# Reading the interface between a minibinder and an alpha/beta hydrolase

The target is a hydrolase of the alpha/beta fold family from Myxococcota, and the sequence shown may be a single domain of it. The site combines short helical stretches with loops carrying aromatic, aliphatic and charged side chains.

Target sequence: MSMSPAVQRSDDQKPALLMLHGFALDARMWRRQVEVFSDEFRIVTVDLPGFGAQARDVGEVSPAEEVGRAMDAAGLTSAHVLAASFGAAVATDFALRFPRRVQSLSFVGPQLLGRRLGIESWNRCVSLASDGDITTAAEVWLDDPLYLGLRHDEDLFEEVRQIVLDYGGAHWTGRVTSSWLDADPAPRLKELQTPALIMSGEGDLPSFLQMAEAYAKSLPRARREIVQGAGHMVNLEVPDHFNAVVYDFLQSLSR

Starting minibinder, 65 residues: MTNEEKLKEIIKEGKAKGKTVKQIKNAMNAFATNFLMETGEADKVNEIKALVREFVAELEEEAAQ

Co-folded model of the target and the binder:
């Protein structure tokens, strides 16, 4: 359901909202957010290196530098950043490199580098993909508890399944690897005066709940939100509630 | 097994399976990524990445002979 616009703005005057997807997904995961937020924000979605339209064998690449290039191509000096899971690790790296380019951080189910990932299927996916069984690796990934909250809605799950099947496994096979400013950024989070929303589904994996708590405790200007009845994929599982929380946070920054 | 020994096993297995240098390089890069994700030990990941660069250079030199 779209938000009712009170005032229409030209794109030149809209604040920018940059969206960074989670692992094995791509910009398509944000459809339910793009539909709602485009009335008030200039939306830029990014396919991170090795995903979606950027699914090329590029070796070692800095996802944060590619985010900067995407912003430059869109004519953006700075943006609010919405990021899921792996995308939050990228957003953190980006914010530490280029703090003046990040107006705010909104994280959902965020990954924090330097912590155990805690995804049981990860090693199996890497092994299968390394043996050339990319489709099987994708199916194992989709069977992970990360996706449990999507399984009640067959159309939604199939939409996500198509994205994961399109991924191709570039990171699992080492055809793309990410270079980071800091592979353990937690000690530096106190440097970020960026206002942050740290959102988790109540039923997210324990590792992701712990990583979200670490962000919330370490970022000086963090707001913590736990969404009842949601797992890892909050923006997909409960999009109206997710959108309301993010919108409220972004509006609070205008005051 | 040490991380160096694990990387040497990746090379040995890759050669035995007829993998290209690029495929073996990719497998070693995947090992480094997986180590970071499973352990969070950033200093050891940097050591692993340095070893990967060294071993890739050796493999490329062997292939050029």
């Amino acid at each position: 359901m779209s938000m009712s616009p009170a005032v229409q703005r030209s794109d030149d005057q809209k604040p920018a909202l940059l969206m960074l997807h989670g692992f094995a997904l791509d910009a398509r995961m944000w459809r339910r957010q793009v539909e709602v937020f485009s009335d008030e924000f200039r939306i830029v979605t990014v396919d991170l290196p090795g995903f979606g339209a950027q699914a090329r064998d590029v070796g070692e690449v800095s996802p944060a530098e590619e985010v900067g290039r995407a912003m430059d191509a869109a004519g953006l000096t700075s943006a609010h950043v919405l990021a899921a899971s792996f995308g939050a690790a990228v957003a953190t790296d980006f914010a530490l490199r280029f703090p003046r380019r990040v107006q705010s951080l909104s994280f959902v189910g965020p990954q924090l580098l330097g912590r155990r990932l805690g995804i049981e299927s990860w090693n199996r996916c890497v092994s299968l993909a390394s043996d050339g069984d990319i489709t099987t690796a994708a199916e194992v990934w989709l069977d992970d508890p990360l996706y449990l909250g999507l399984r009640h809605d067959e159309d939604l799950f199939e939409e996500v399944r198509q994205i994961v099947l399109d991924y191709g496994g570039a990171h699992w096979t080492g055809r793309v690897t990410s270079s980071w400013l800091d592979a353990d950024p937690a000690p530096r989070l106190k440097e970020l005066q960026t206002p942050a929303l740290i959102m988790s589904g109540e039923g997210d994996l324990p590792s992701f709940l712990q990583m979200a708590e670490a962000y919330a405790k370490s970022l000086p200007r963090a707001r913590r939100e736990i969404v009842q009845g949601a797992g890892h994929m909050v923006n997909l599982e409960v999009p109206d509630h997710f959108n309301a929380v993010v919108y409220d946070f972004l509006q609070s920054l205008s005051r | 097994m040490t991380n160096e020994e694990k990387l040497k096993e990746i090379i040995k297995e890759g050669k035995a399976k007829g993998k290209t240098v690029k495929q073996i390089k990719n497998a070693m890069n995947a090992f480094a990524t997986n180590f970071l994700m499973e352990t969070g030990e950033a200093d050891k990941v940097n050591e692993i990445k340095a070893l990967v660069r060294e071993f890739v250079a050796e493999l490329e030199e062997e292939a050029a002979q």

On the target, the site's helical residues include W122, N123, V126 and H171 to T173. Its loops supply D57, E60, L113 to L117 and several residues from G174 to D184. The starting binder meets this surface mainly through its second helix, with A42 contributing from the third.

All structures here are computed, and every effect on binding is a judgment drawn from a model's rating of the interface, with nothing measured. Each step mutates the parent sequence, meaning the best design so far, and is compared with it.

## Step 1: E38H

What happens when histidine replaces the glutamate at binder position 38?

Prediction: E38H is a poorer predicted binder. E38 lies against target N123 and has a backbone hydrogen bond with target R116, whereas histidine only grazes them. Binder M37 picks up contact with target Q111 but loses its main-chain hydrogen bond to target L117. Looser attachment to this loop may account for the loss.

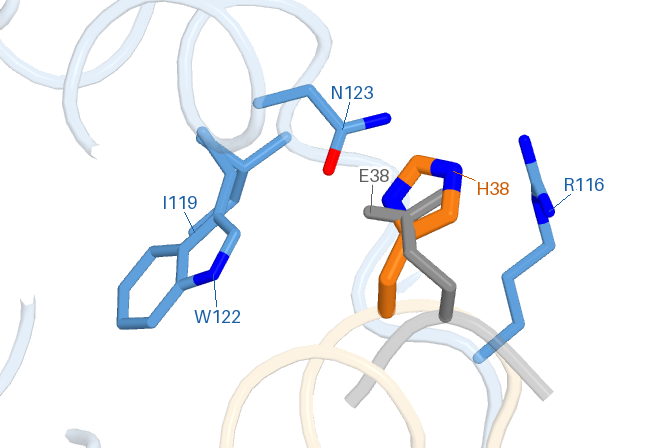
E38H, with the old side chain in gray, the new one in orange, and target R116, I119, W122 and N123 in blue. Here and below, any dashes link polar atoms that lie close in one sampled model; the description keeps to bonds found in a majority of the models.

## Step 2: K25R

Does it matter which positive side chain occupies position 25 of helix 2?

Prediction: K25R brings a predicted gain. Lysine has no stable partner, while arginine forms a salt bridge with target D57, plausibly because its guanidinium group reaches farther and can pair with both carboxylate oxygens. Binder T33 also gains a hydrogen bond to target T177. K25R enters the parent sequence.

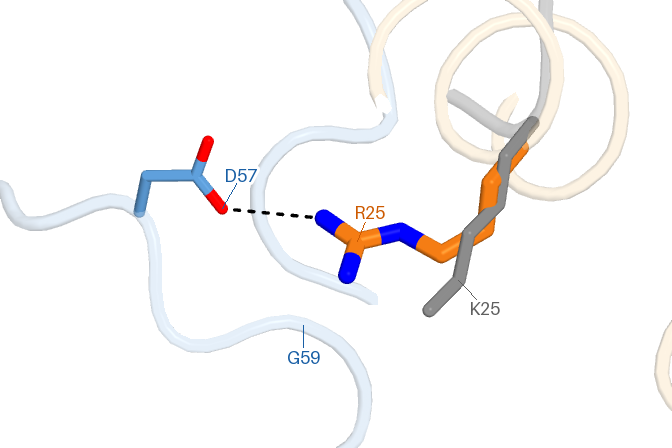
K25R beside target D57 and G59.

## Step 3: N29D+A42T

What follows from an acid in helix 2 together with a branched side chain in helix 3?

Prediction: N29D+A42T gives a large predicted loss. Binder residue 29 still meets target T177 but no longer G174, and residue 42 keeps target A183 but gives up D184. The hydrogen bond from binder T33 to target T177 disappears, although binder K49 gains a salt bridge with target E60. Either mutation, or both, could be responsible.

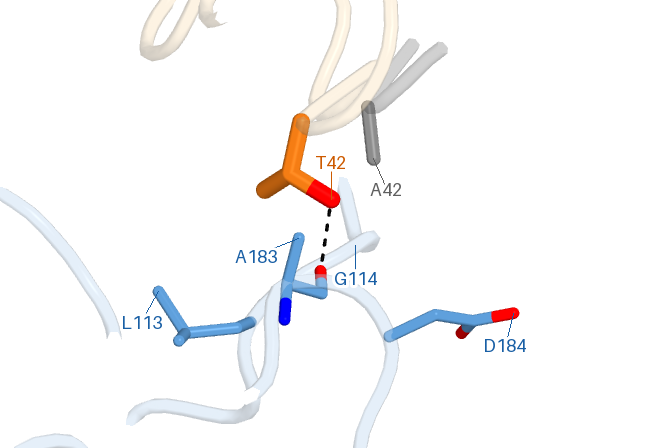
A42T with target L113, G114, A183 and D184.

## Step 4: N34T+K49M

How does the binder respond when two polar side chains become more hydrophobic?

Prediction: with N34T+K49M, predicted binding is improved. Binder N34 hydrogen-bonds to target W122 and N123; threonine keeps only the W122 bond but also rests against that tryptophan, as binder T33 now does. In helix 3, M49 trades lysine's hydrogen bond to the target S178 backbone for contact with target E60 and T177.

Binder G40 gains a main-chain bond to target G114, while the binder-to-target contacts M37–L117 (main chain), E38–N123 and A42–D184 lapse. Added nonpolar contact may outweigh these losses, but neither mutation can be credited alone. Both are carried forward.

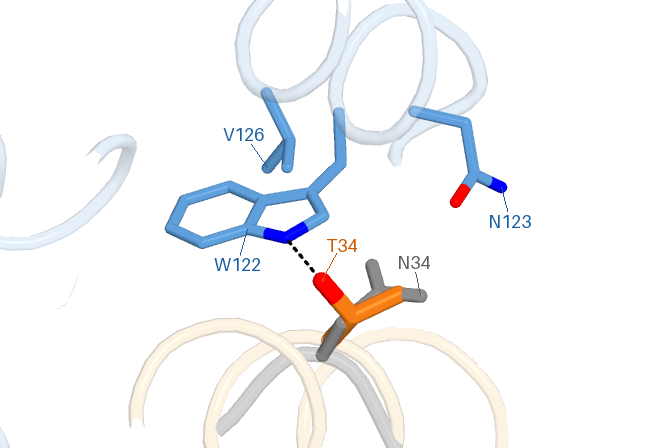
N34T next to target W122, N123 and V126.

## Step 5: A42F

What does an aromatic ring do in place of the small alanine at binder position 42?

Prediction: A42F leaves predicted binding about the same. Alanine touches target L113 and A183, and phenylalanine extends this to G114, W180, D182, D184 and P185. Elsewhere, binder M37 and N46 gain hydrogen bonds to the target backbone, G40 loses its own, and M49 leaves target T177. These exchanges may cancel out. The parent sequence keeps alanine.

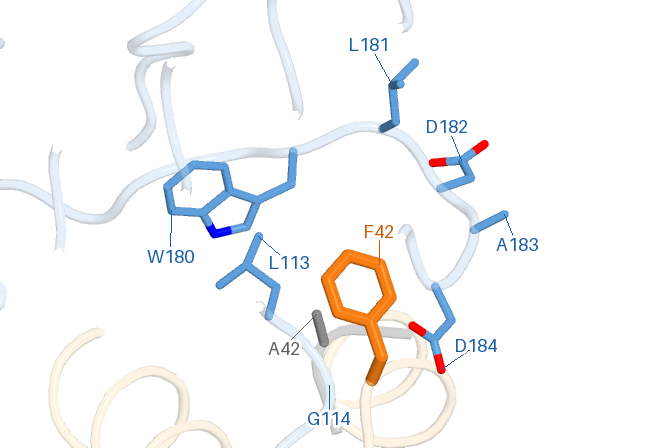
A42F among target L113, G114 and W180 to D184.

## Step 6: T34N+R53K

What if binder position 34 returns to asparagine while R53 in helix 3 becomes lysine?

Prediction: T34N+R53K reduces predicted binding. Asparagine keeps both kinds of contact with target W122 and regains the hydrogen bond to N123, and lysine preserves the salt bridge with target E60. Binder E38, however, loses its backbone hydrogen bond with target R116. Steps 4 and 6 both fit a preference for T34, though neither isolates it.

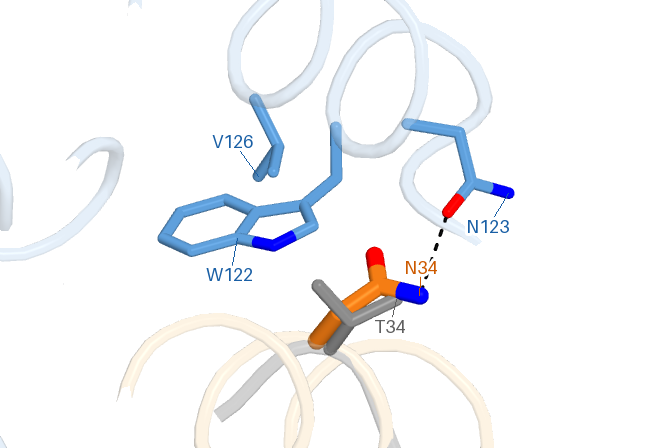
T34N with target W122, N123 and V126.

## Step 7: A30W

How does tryptophan fare at position 30, along the target-facing side of helix 2?

Prediction: A30W is a much poorer predicted binder. Alanine sits just within reach of target V126 and H171 to G174, while tryptophan contacts only V126. The likely reading is that the helix approaches closely here, leaving room for a methyl group but too little for an indole.

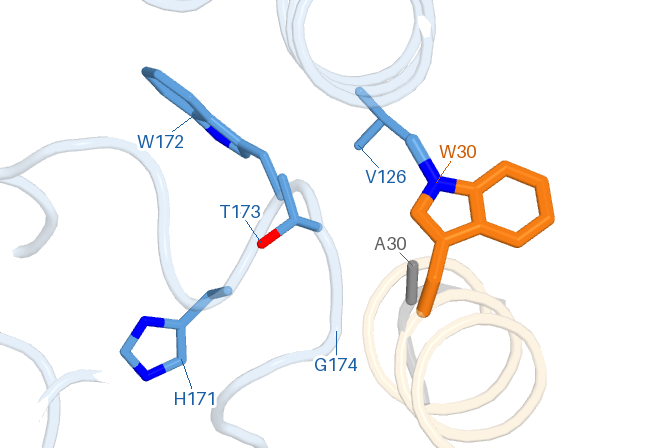
A30W near target V126 and H171 to G174.

## Step 8: N29T

What comes of exchanging one small polar residue for another at binder position 29?

Prediction: N29T causes a large predicted loss. Both residues hydrogen-bond to the target G174 backbone and touch T177, but only asparagine also nestles against G174. Aspartate loses that same contact in step 3, suggesting that the amide fits this loop particularly well. Still, so small a change hardly explains the size of the effect.

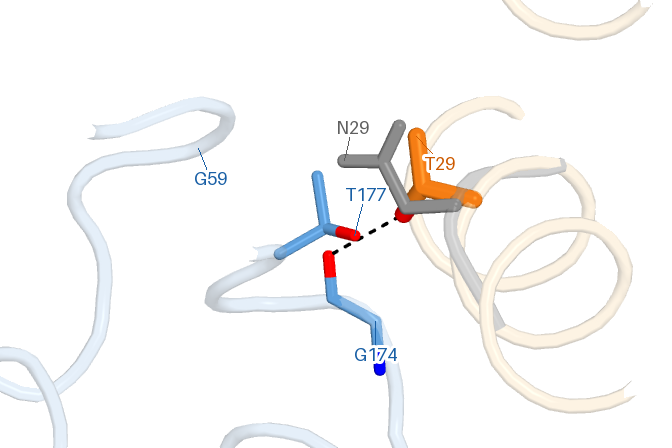
N29T beside target G59, G174 and T177.

## Step 9: K22Y

What is the effect of replacing binder K22 with an uncharged aromatic residue?

Prediction: predicted binding is essentially unchanged by K22Y. Lysine's salt bridge with target D57 gives way to a hydrogen bond and close contact with the same aspartate. The two arrangements appear comparable, and K22 stays.

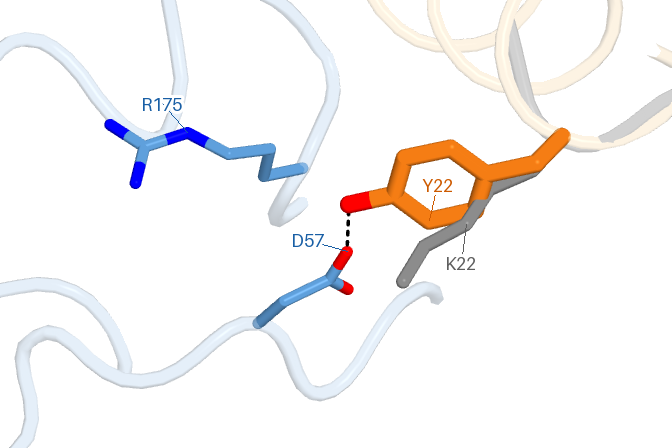
K22Y with target D57 and R175.

## Step 10: T39Y

And what does a tyrosine do at position 39, toward the end of helix 2?

Prediction: T39Y is a predicted loss. Threonine only skims target R115 and R116, and tyrosine adds no more than a brush with L117. Binder E38 gains contact with target W122 but loses its backbone hydrogen bond with R116. The ring may disturb its neighbor without finding a firm seat itself.

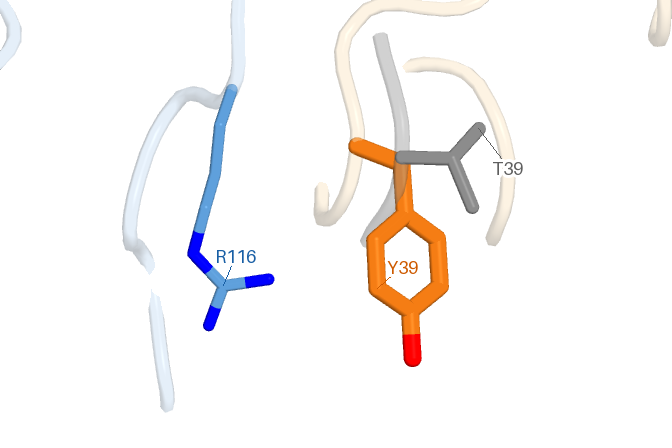
T39Y alongside target R116.

## Step 11: N26D+D43E

How does the site receive a new acid on helix 2 and a longer one on helix 3?

Prediction: N26D+D43E makes little difference to predicted binding. Binder D26 retains asparagine's contacts with target G174 and R175 but brings negative charge near D57. Where binder D43 scarcely reaches target A183, E43 lies against both A183 and the like-charged D184. Added contact may offset repulsion, and the pair is not kept.

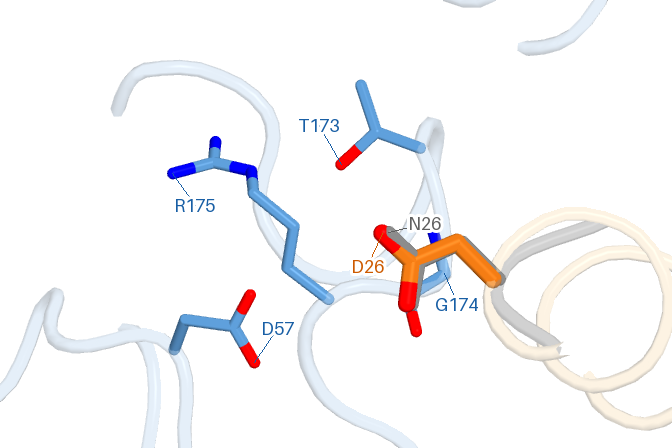
N26D with target D57, T173, G174 and R175.

## Step 12: N46K

Does a positive charge at position 46 of helix 3 change anything?

Prediction: N46K is about as good a predicted binder as the parent sequence. Asparagine has only glancing contact with target W180 and A183, and lysine finds no lasting partner. There seems to be little at stake, and N46 remains.

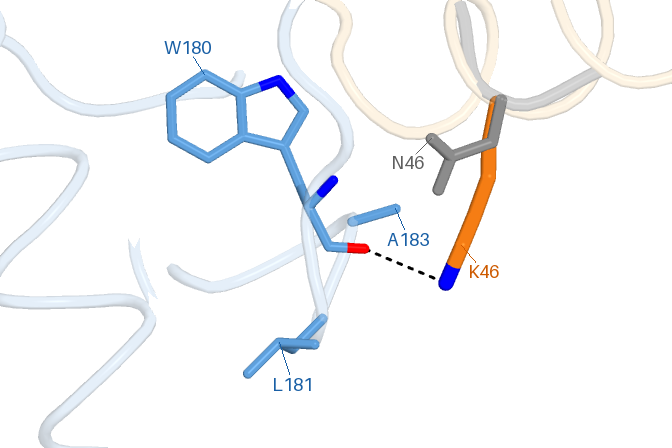
N46K near target W180, L181 and A183.

## Step 13: R25F

What happens if binder R25 becomes phenylalanine?

Prediction: predicted binding is reduced by R25F. The salt bridge with target D57 vanishes, and the ring makes no consistent contact in its place. Since lysine also falls short here, the position seems to need arginine's combination of charge and geometry.

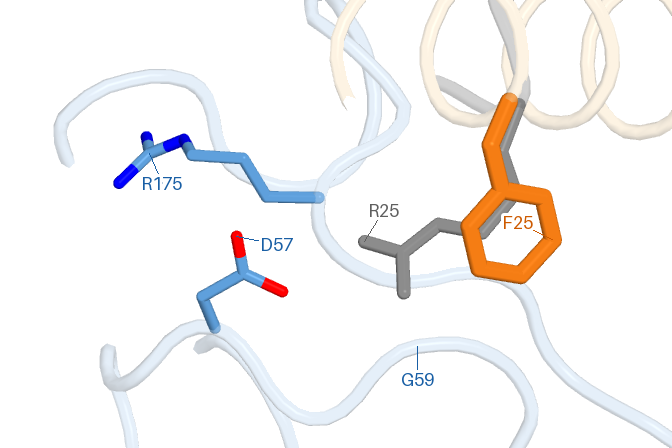
R25F with target D57, G59 and R175.

## Step 14: T33G

What follows from removing the side chain at binder position 33?

Prediction: T33G leaves predicted binding roughly unchanged. Threonine leans on target W122 and hydrogen-bonds to T177, while glycine retains only faint contact with W122. The contacts do not explain this tolerance, a reminder that a modelled hydrogen bond may contribute little. T33 stays.

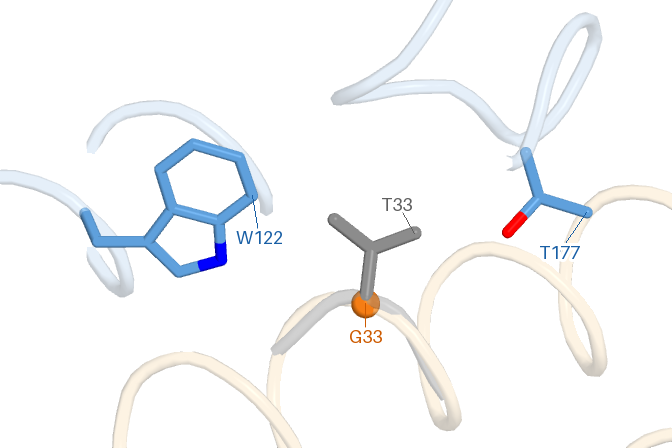
T33G beside target W122 and T177.

## Step 15: V45W

How does a much larger side chain behave at position 45 of helix 3?

Prediction: V45W is a better predicted binder. Valine makes no sustained contact, but tryptophan reaches target W180 and A183, where its broad indole probably covers nonpolar surface. Binder L36 now meets target A183, and binder A42 regains target D184. The main-chain bond from binder M37 to target L117 returns, while the backbone bonds of E38 and G40 to target R116 and G114 are lost. V45W joins the parent sequence.

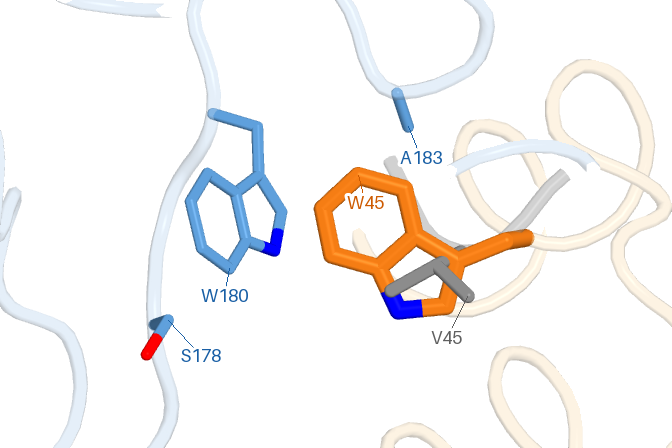
V45W with target S178, W180 and A183.

## Step 16: N26T

What does threonine do in place of binder N26?

Prediction: N26T results in a predicted loss. Threonine touches target G174 and R175 just as asparagine does, yet neighboring binder R25 loses its salt bridge with target D57. The cost is probably indirect, perhaps because a beta-branched side chain shifts the local geometry in a way that the aspartate of step 11 does not.

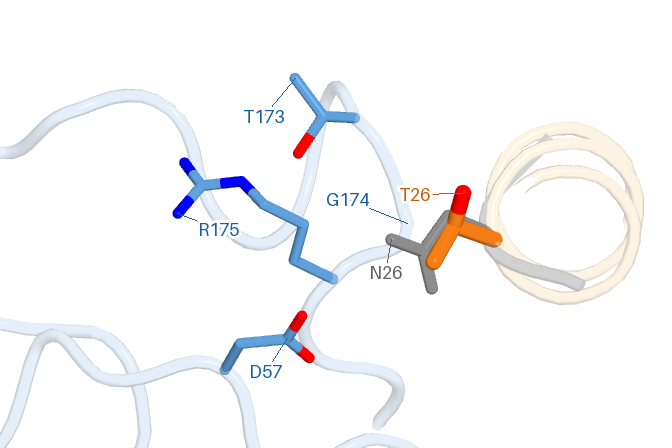
N26T among target D57, T173, G174 and R175.

## Step 17: L36P+E38G

What happens when proline and glycine enter helix 2 together?

Prediction: L36P+E38G greatly reduces predicted binding. In the parent sequence, L36 rests on target A183 and E38 hydrogen-bonds to target N123. The variant cannot be placed reliably on the target, so its contacts are unknown. Proline lacks the backbone NH that a helix uses and glycine adds flexibility, so a disrupted helix is plausible, though the two effects cannot be separated.

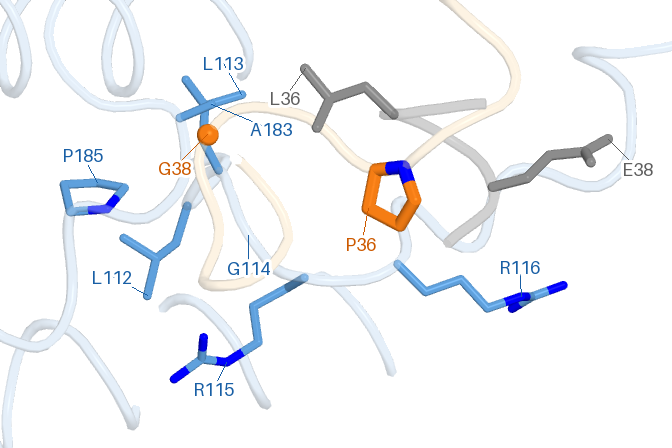
L36P+E38G laid onto the parent sequence's pose, with target L112 to R116, A183 and P185.

## Step 18: T33L

How does binder position 33 respond to a larger, nonpolar side chain?

Prediction: T33L yields no clear predicted gain or loss. Leucine keeps contact with target W122 and adds H171, but cannot hydrogen-bond to T177. Binder K22 settles against target D57 and binder E38 recovers its backbone bond with target R116, while binder L36 leaves target A183. As with glycine, the position appears permissive, and threonine is retained.

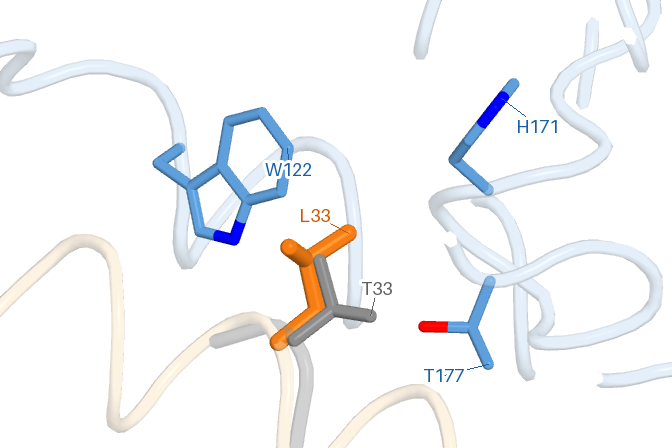
T33L with target W122, H171 and T177.

## The resulting design

The best design of the series is the one from step 15, carrying K25R+N34T+V45W+K49M. It is a far better predicted binder than the start, and its interface is modelled with confidence.

Final sequence: MTNEEKLKEIIKEGKAKGKTVKQIRNAMNAFATTFLMETGEADKWNEIMALVREFVAELEEEAAQ

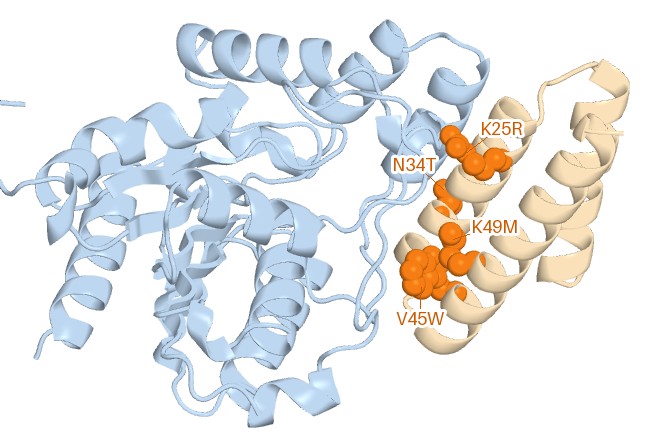
The final complex, with the target in pale blue, the binder in pale orange and side chains that differ from the start as orange spheres.

## What does this target want from a binder?

The predictions favor arginine at binder position 25, paired with target D57, and tryptophan at 45, against target W180 and A183. Binder R53 supplies another salt bridge, to target E60. Beside target G174, the favored binder residues are asparagine at 26 and especially at 29, with a small alanine at 30.

Around target W122, the modelled interface rests on binder T34 and M37, the latter also bonding to the target L117 backbone. T34 and M49 are favored as a pair, with their separate contributions unresolved. Binder positions 22, 33, 42 and 46 tolerate the single mutations tried, even when contacts change considerably.

The predictions argue against bulky rings at binder positions 30 and 39, threonine at 26 or 29, histidine at 38, lysine or phenylalanine at 25, and proline combined with glycine in helix 2. They favor an intact helix fitted closely to the target's loops, with larger side chains where these can reach a chemically suitable partner.